This site asks a binder to cover a greasy patch between helices while satisfying the acidic, basic and amide side chains around it. The target was a POTRA domain of the outer membrane protein assembly factor BamA from Neisseria meningitidis serogroup B, and the binder was an antibody Fv. All structures and outcomes here reflect a model's predictions; none was measured at the bench.

Target sequence: PTIGSLNITGAKMLQNDAIKKNLESFGLAQSQYFNQATLNQAVAGLKEEYLGRGKLNIQITPKVTKLARNRVDIDITIDEG

Starting design: VH: EVQLVESGGGLVQPGGSLRLSCAASGFSVIRHGIHWVRQAPGKGLEWVGAINAFRGYTNYADSVKGRFTISADTSKNTAYLQMNSLRAEDTAVYYCARGNLLIIYSALKYWGQGTLVTVSS VL: DIQMTQSPSSLSASVGDRVTITCRASQVIDDSLAWYQQKPGKAPKLLIYAADELESGVPSRFSGSGSGTDFTLTISSLQPEDFATYYCQQDYSLPQTFGQGTKVEIK

Computed backbone of the complex, before any changes:
Amino acid sequence: PTIGSLNITGAKMLQNDAIKKNLESFGLAQSQYFNQATLNQAVAGLKEEYLGRGKLNIQITPKVTKLARNRVDIDITIDEG
Amino acid sequence: EVQLVESGGGLVQPGGSLRLSCAASGFSVIRHGIHWVRQAPGKGLEWVGAINAFRGYTNYADSVKGRFTISADTSKNTAYLQMNSLRAEDTAVYYCARGNLLIIYSALKYWGQGTLVTVSS
Amino acid sequence: DIQMTQSPSSLSASVGDRVTITCRASQVIDDSLAWYQQKPGKAPKLLIYAADELESGVPSRFSGSGSGTDFTLTISSLQPEDFATYYCQQDYSLPQTFGQGTKVEIK
């Protein structure tokens, strides 16, 4: 499948738009092929960034929604604790 | 805690080679870009290059292209800067630094202590 | 490549002064601009990212402004510990590039 959209919500210490740009460059941009391994590494890297900034109770919840024409939407919800 | 520790600096003759190491802890080098930045004595900062180990991408400043190679060993959580055909103008303190998730659009929040490379006859 | 032109190259000011350092990009870089402080013998320290976002732990007397090509770092009330060299850096594209630096001397 290909990626329809990537949406980031819940960031306060970091900006949602900055996170979105970083994850798109990592491999989660619109029209790229969706790869679960890429999403897993992106979430892990984002968790590492928050942990390095002292957010020990960070929770990052990805949700992948299947759409028509073999596409997916990715919604990432961030709870900084 | 995020830490970066450079090693491998020293004195080398022009035309020689040297490999620097950047040992990382507190994060995985496969998930974060590692940048190399140098500073000649009494001079400003100069970006040297970066690696995105997950995507397998490297990028270099024009001043070092063809002479320097950046690599990573993810099993050792270490990035390397291989410097060949060294010149006097390569004399500098070399820092490794971590950007955010990707090497593009990344401020450099975490820096090592630096390692000195002196290229002199 | 994107050239970053920083001014002034050095300045001297008194404790309590408002200090302004400017940085100009050779092309539009939106808000992809960071500011660093470097003290002698130390690695640079990130102060500001995304042109105007204060890094955690950095005193509120530091602020950044600007977008596009013209950017400013302001120290609202200079303190003795602010003696350092300051660098701007674009992270819009590779190669990333730094300004030449501004040395701030305290009287």

H: and L: mark heavy- and light-chain residues, and target residues have no prefix. Numbering runs sequentially along each chain, without an antibody scheme. In the starting model, CDR-H1 gathered around E48, CDR-H2 met F26, CDR-H3 lay across N22 and its neighbors, and CDR-L2 reached Q15 and R53. Each mutant was built on, and compared with, the best design so far.

H:Y105R, in CDR-H3, had a negative predicted effect. The tyrosine had only grazed N22, yet with arginine the model could not place the antibody confidently. So small a contact does not explain the result.

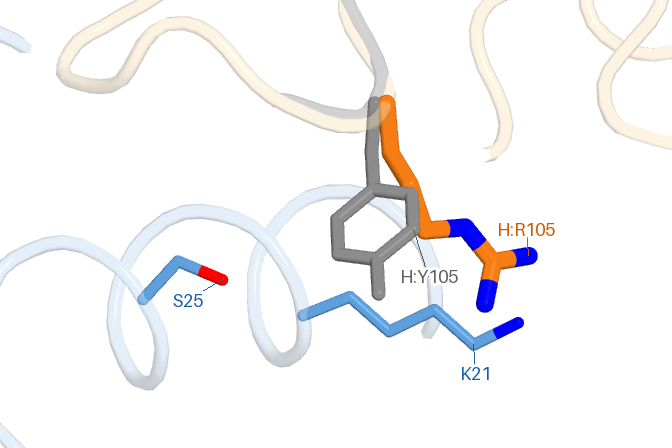
H:Y105R laid onto the earlier pose near K21 and S25, with the old side chain gray, the new one orange and target residues blue. These views use one predicted model apiece and draw its polar contacts as dashes; the text goes by what most predictions agree on, which may be fewer bonds.

The pair H:I30P and H:F54N made binding less likely, by the model. H:I30 in CDR-H1 had brushed Q41, while the CDR-H2 phenylalanine had rested against F26, T38 and Q41. No reliable pose emerged. Losing the ring's packing is a plausible cause, but proline could also have distorted CDR-H1.

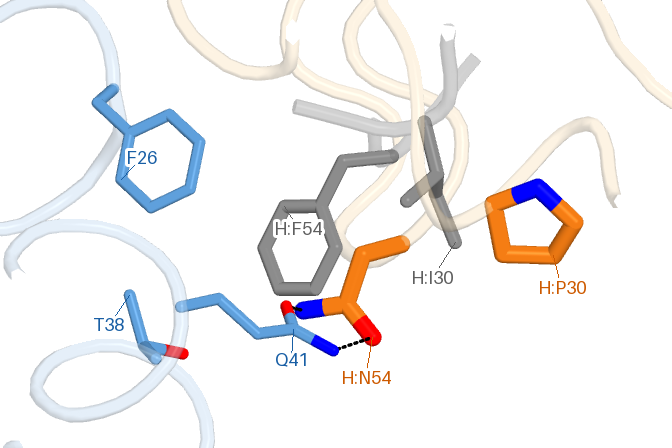
H:F54N and H:I30P with F26, T38 and Q41.

For H:H32N in CDR-H1, the predicted effect was negative. Histidine had packed against G45 and E48 and hydrogen-bonded to E48, and the mutant's placement was uncertain. Asparagine can also donate a hydrogen bond, but probably lacked the reach and shape to do both jobs.

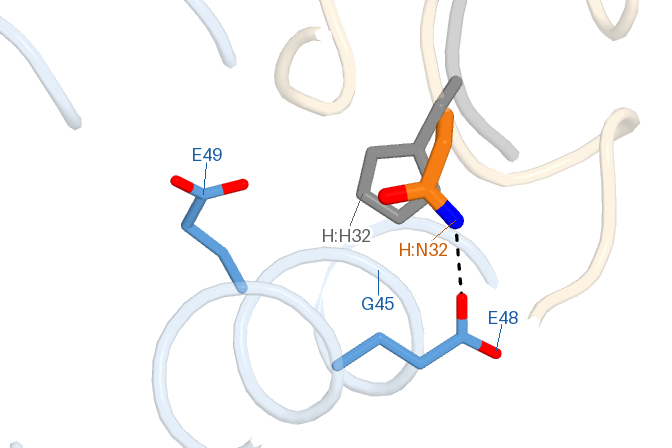
H:H32N with G45, E48 and E49.

H:N52Q in CDR-H2 was more likely to bind, by the model, and became the best design so far. Asparagine had made no steady contact, and the longer glutamine just reached F26. Nearby, H:R55 gained packing on F26, H:L102 on G45 and H:I103 on S25, while H:L101 left G45 and L46 and L:E53 lost its hydrogen bond to Q15. The benefit may have come from this resettling of the loops.

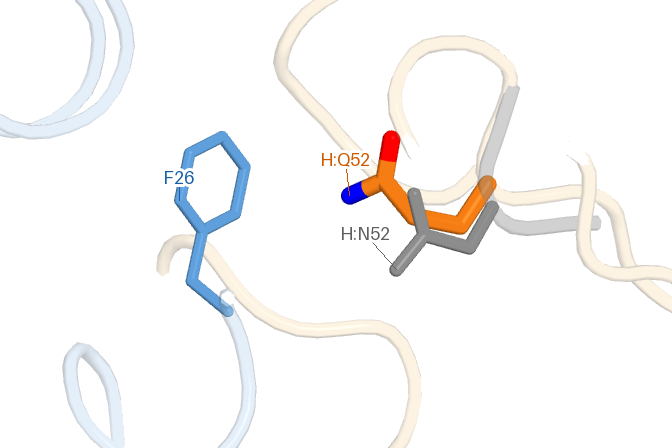
H:N52Q with F26.

Combining H:R31N with H:Y105R had a strongly negative predicted effect. H:R31 in CDR-H1 had formed a salt bridge with E48, hydrogen-bonded to Q41 and lain along Q41, A44 and G45, whereas H:Y105 only skimmed S25. The model found no convincing pose for the pair.

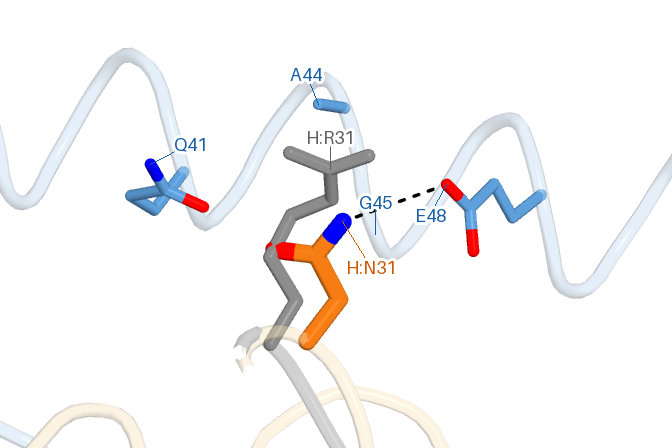
H:R31N with Q41, A44, G45 and E48.

H:R31N alone also lowered the modelled likelihood of binding, though by less. Again the pose was uncertain. A short, neutral amide can neither pair charges with E48 nor stretch along the helix as arginine did, which likely accounted for part of the double mutant's loss.

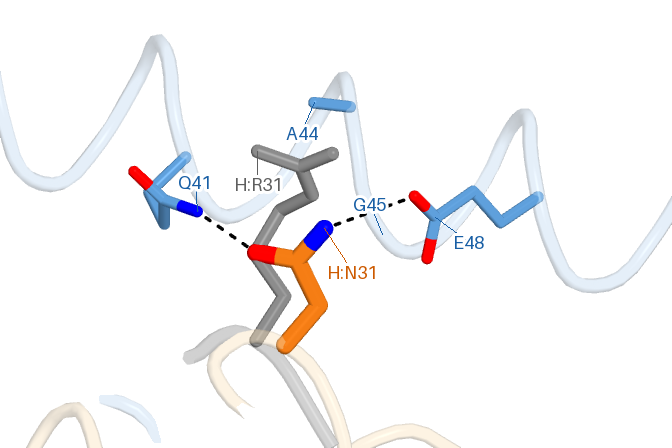
H:R31N on its own, with Q41, A44, G45 and E48.

With H:Y110R in CDR-H3, binding became much less likely, by the model. Tyrosine had only lightly touched G52 in this background, and the mutant could not be placed with confidence. That contact hardly explains the loss. Arginine may have been repelled by R53, or the ring may have supported the loop.

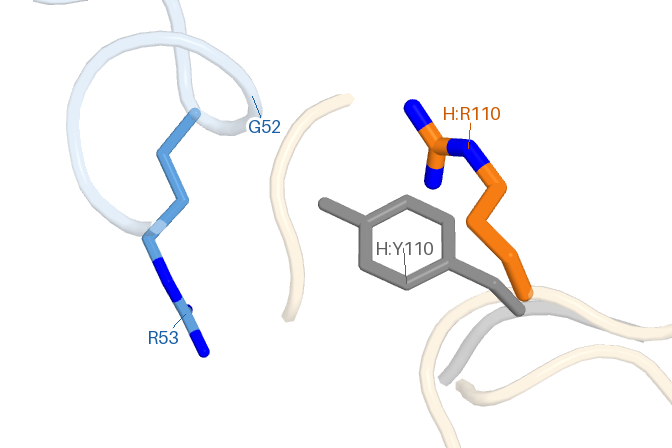
H:Y110R with G52 and R53.

The predicted effect of H:N100F, also in CDR-H3, was positive, and it was carried forward. A backbone hydrogen bond to R53 gave way to light contacts with N22, E49 and R53. H:L101 gained a backbone hydrogen bond to E49 and H:L102 packed against A42, although H:K109 now sat near the like-charged R53. The ring may have helped mainly by seating the neighboring leucines.

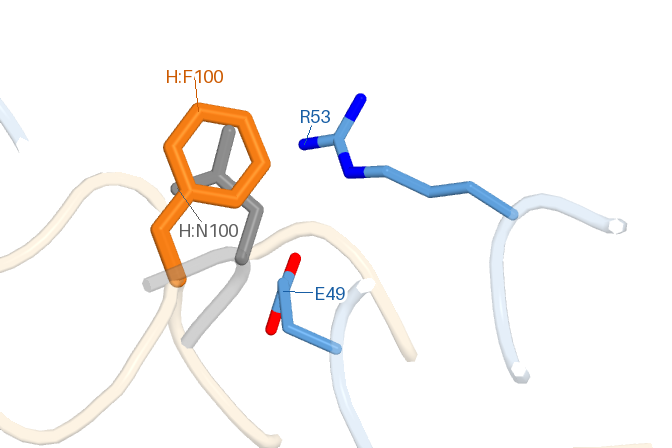
H:N100F with E49 and R53.

H:R55N in CDR-H2 left the design less likely to bind, by the model. Arginine had packed on F26 and hydrogen-bonded to its backbone, while asparagine kept no steady contact, presumably because it was too short.

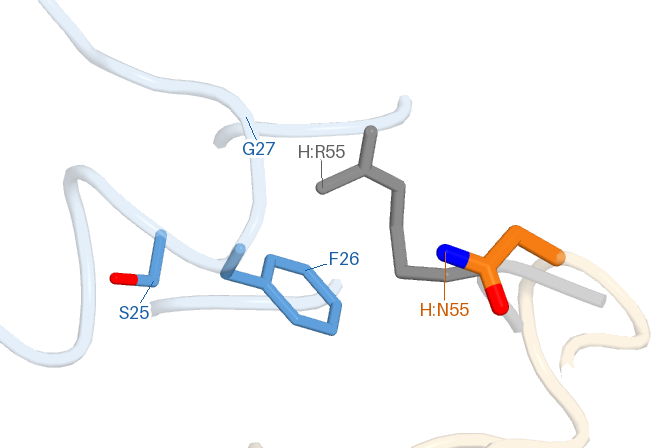
H:R55N with S25, F26 and G27.

Together, H:I104E and L:S32D had a positive predicted effect and gave the new best design so far. Position H:104 in CDR-H3 had no lasting target contact with either side chain. In CDR-L1, aspartate formed a salt bridge with K21 where serine had made no steady contact. H:I103 gained packing on F26 but lost a backbone hydrogen bond to N22. The new charge pair is the readiest explanation, though neither mutation was tested alone.

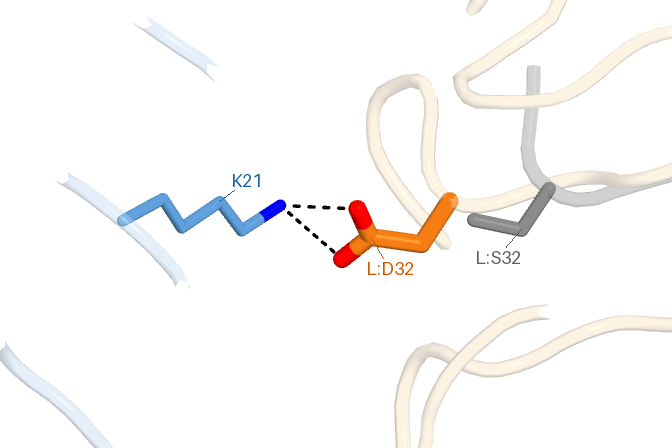
L:S32D with K21.

The CDR-H3 pair H:L101G and H:L102P was far less likely to bind, by the model. H:L101 had packed against I19, N22 and E49, and H:L102 against L23, F26, A42 and G45. Their backbone hydrogen bonds to E49 and N22 survived, but glycine offered no packing and proline packed only on G45 and E49. The pose shifted, and H:F27 and H:S28 lost their hold on E48. Backbone bonds apparently could not make up for stripping the hydrophobic center.

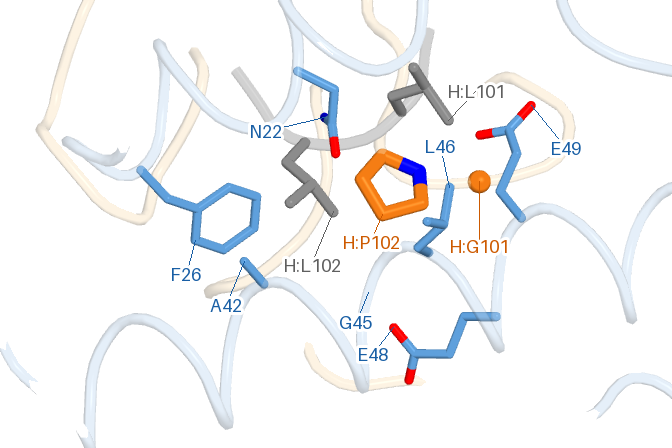
H:L102P and H:L101G with N22, F26, A42, G45, L46, E48 and E49.

H:H32F carried a negative predicted effect. Phenylalanine kept the packing on G45 and E48 but could not hydrogen-bond to E48. H:S28 picked up a bond to that glutamate, while H:L101 lost its bond to E49 and H:L102 its contact with L23. Taken with H:H32N, this suggested that the position needed both a ring and a donor.

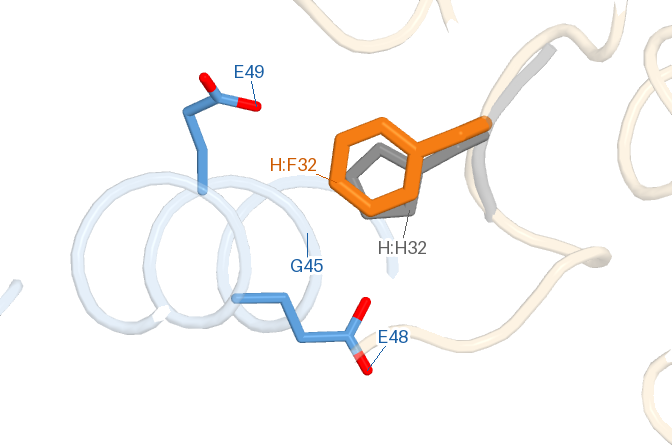
H:H32F with G45, E48 and E49.

Tried again in this later background, H:R31N was strongly negative in the prediction. This time a pose was available: asparagine hydrogen-bonded to Q41 and E48 and packed on G45 and E48, but the salt bridge and the packing on Q41 and A44 were gone. Neutral hydrogen bonds seemed a poor substitute for arginine's charge and length.

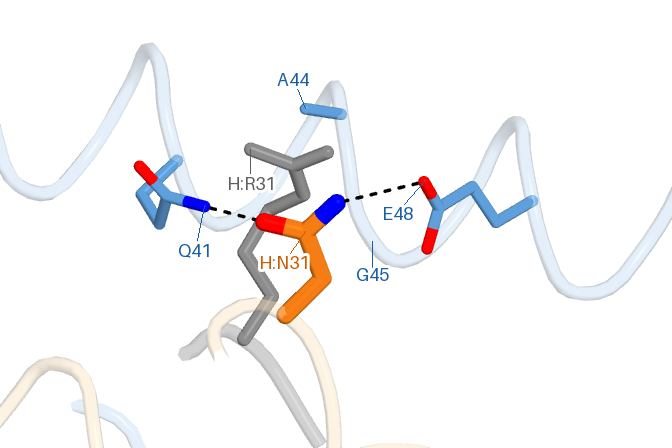
H:R31N in the later background, with Q41, A44, G45 and E48.

Pairing H:Y105R with H:K109T in CDR-H3 made binding more likely, by the model, and both were kept. H:105 traded a hydrogen bond to S25 for glancing contacts with K21 and S25. Threonine at H:109 just touched R53, removing the lysine's like-charge encounter, and H:F100 and H:L101 gained packing on E49 and L46, respectively. Relief of repulsion plausibly helped, especially as H:Y105R alone had been unfavorable earlier. However, the background had changed, so the credit cannot be divided.

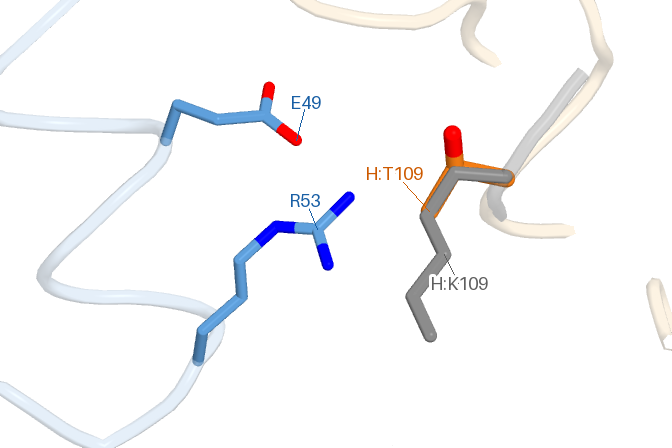
H:K109T with E49 and R53.

The predicted effect of H:L101Q was large and negative. Leucine had by now packed against I19, N22, L23, L46 and E49, with a backbone hydrogen bond to E49. Glutamine retained only the N22 contact, and H:L102 and H:I103 lost packing too. A polar amide was probably ill suited to this largely aliphatic pocket.

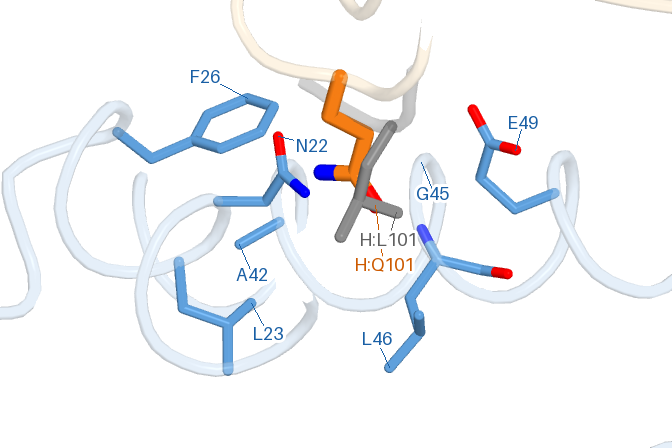
H:L101Q with N22, L23, F26, A42, G45, L46 and E49.

A mutant carrying H:S28T and H:I103G was less likely to bind, by the model. Threonine in CDR-H1 kept the backbone hydrogen bond to E48 and added another bond to it. Glycine in CDR-H3 still bonded to N22 but gave up isoleucine's packing on N22, S25 and F26, and H:L102 slipped from L23. The lost packing likely outweighed the polar gain, though the mutations were not separated.

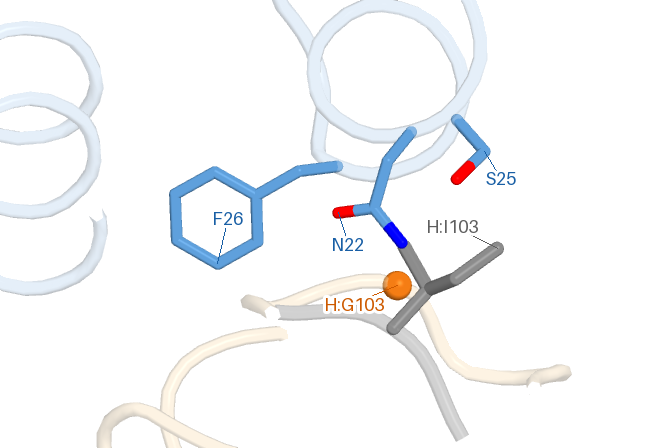
H:I103G with N22, S25 and F26.

L:E53T in CDR-L2 was essentially neutral in the prediction and was not adopted. A hydrogen bond to Q15 dwindled to a faint touch, suggesting that this edge contact contributed little.

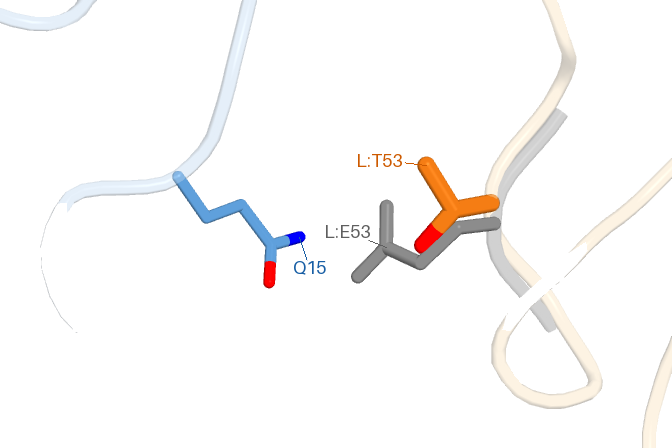
L:E53T with Q15.

The best design overall carried H:N52Q, H:N100F, H:I104E, H:Y105R, H:K109T and L:S32D. By the model, it was far more likely to bind than the start, and its interface was confidently placed. H:F100 now packed on L14 and E49, but the salt bridge from L:D32 to K21 was not among the final contacts.

Final design: VH: EVQLVESGGGLVQPGGSLRLSCAASGFSVIRHGIHWVRQAPGKGLEWVGAIQAFRGYTNYADSVKGRFTISADTSKNTAYLQMNSLRAEDTAVYYCARGFLLIERSALTYWGQGTLVTVSS VL: DIQMTQSPSSLSASVGDRVTITCRASQVIDDDLAWYQQKPGKAPKLLIYAADELESGVPSRFSGSGSGTDFTLTISSLQPEDFATYYCQQDYSLPQTFGQGTKVEIK

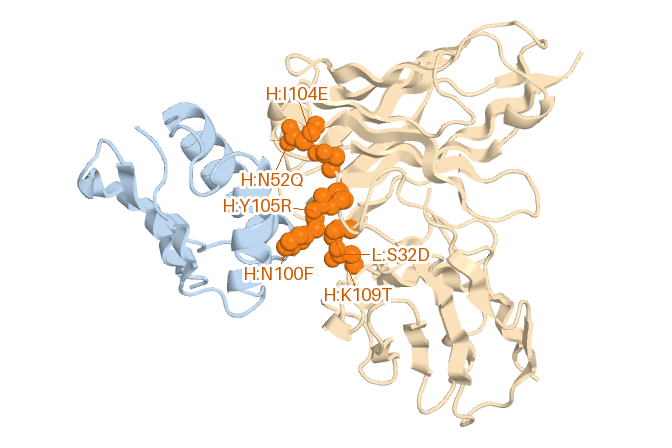
The whole final complex, with the target pale blue, the binder pale orange and side chains that differ from the start as orange spheres.

For this target, the predictions favor a hydrophobic CDR-H3 center: phenylalanine at H:100, leucines at H:101 and H:102, and probably isoleucine at H:103. These cover L14, I19, L23, F26, A42 and L46 while their backbone bonds to N22 and E49. Around E48, the model prefers a long cation at H:31 and a hydrogen-bonding ring at H:32. Near F26, it favors glutamine at H:52, arginine at H:55 and probably an aromatic at H:54, and beside G52 it prefers tyrosine at H:110. The salt bridges from H:R98 to E49 and L:E55 to R53 appeared in both the starting and final models but were untested, and an acid near K21 may help. The predictions argue against small or polar residues in the hydrophobic center, shortening the arginines at H:31 and H:55, and, more tentatively, positive charge beside R53.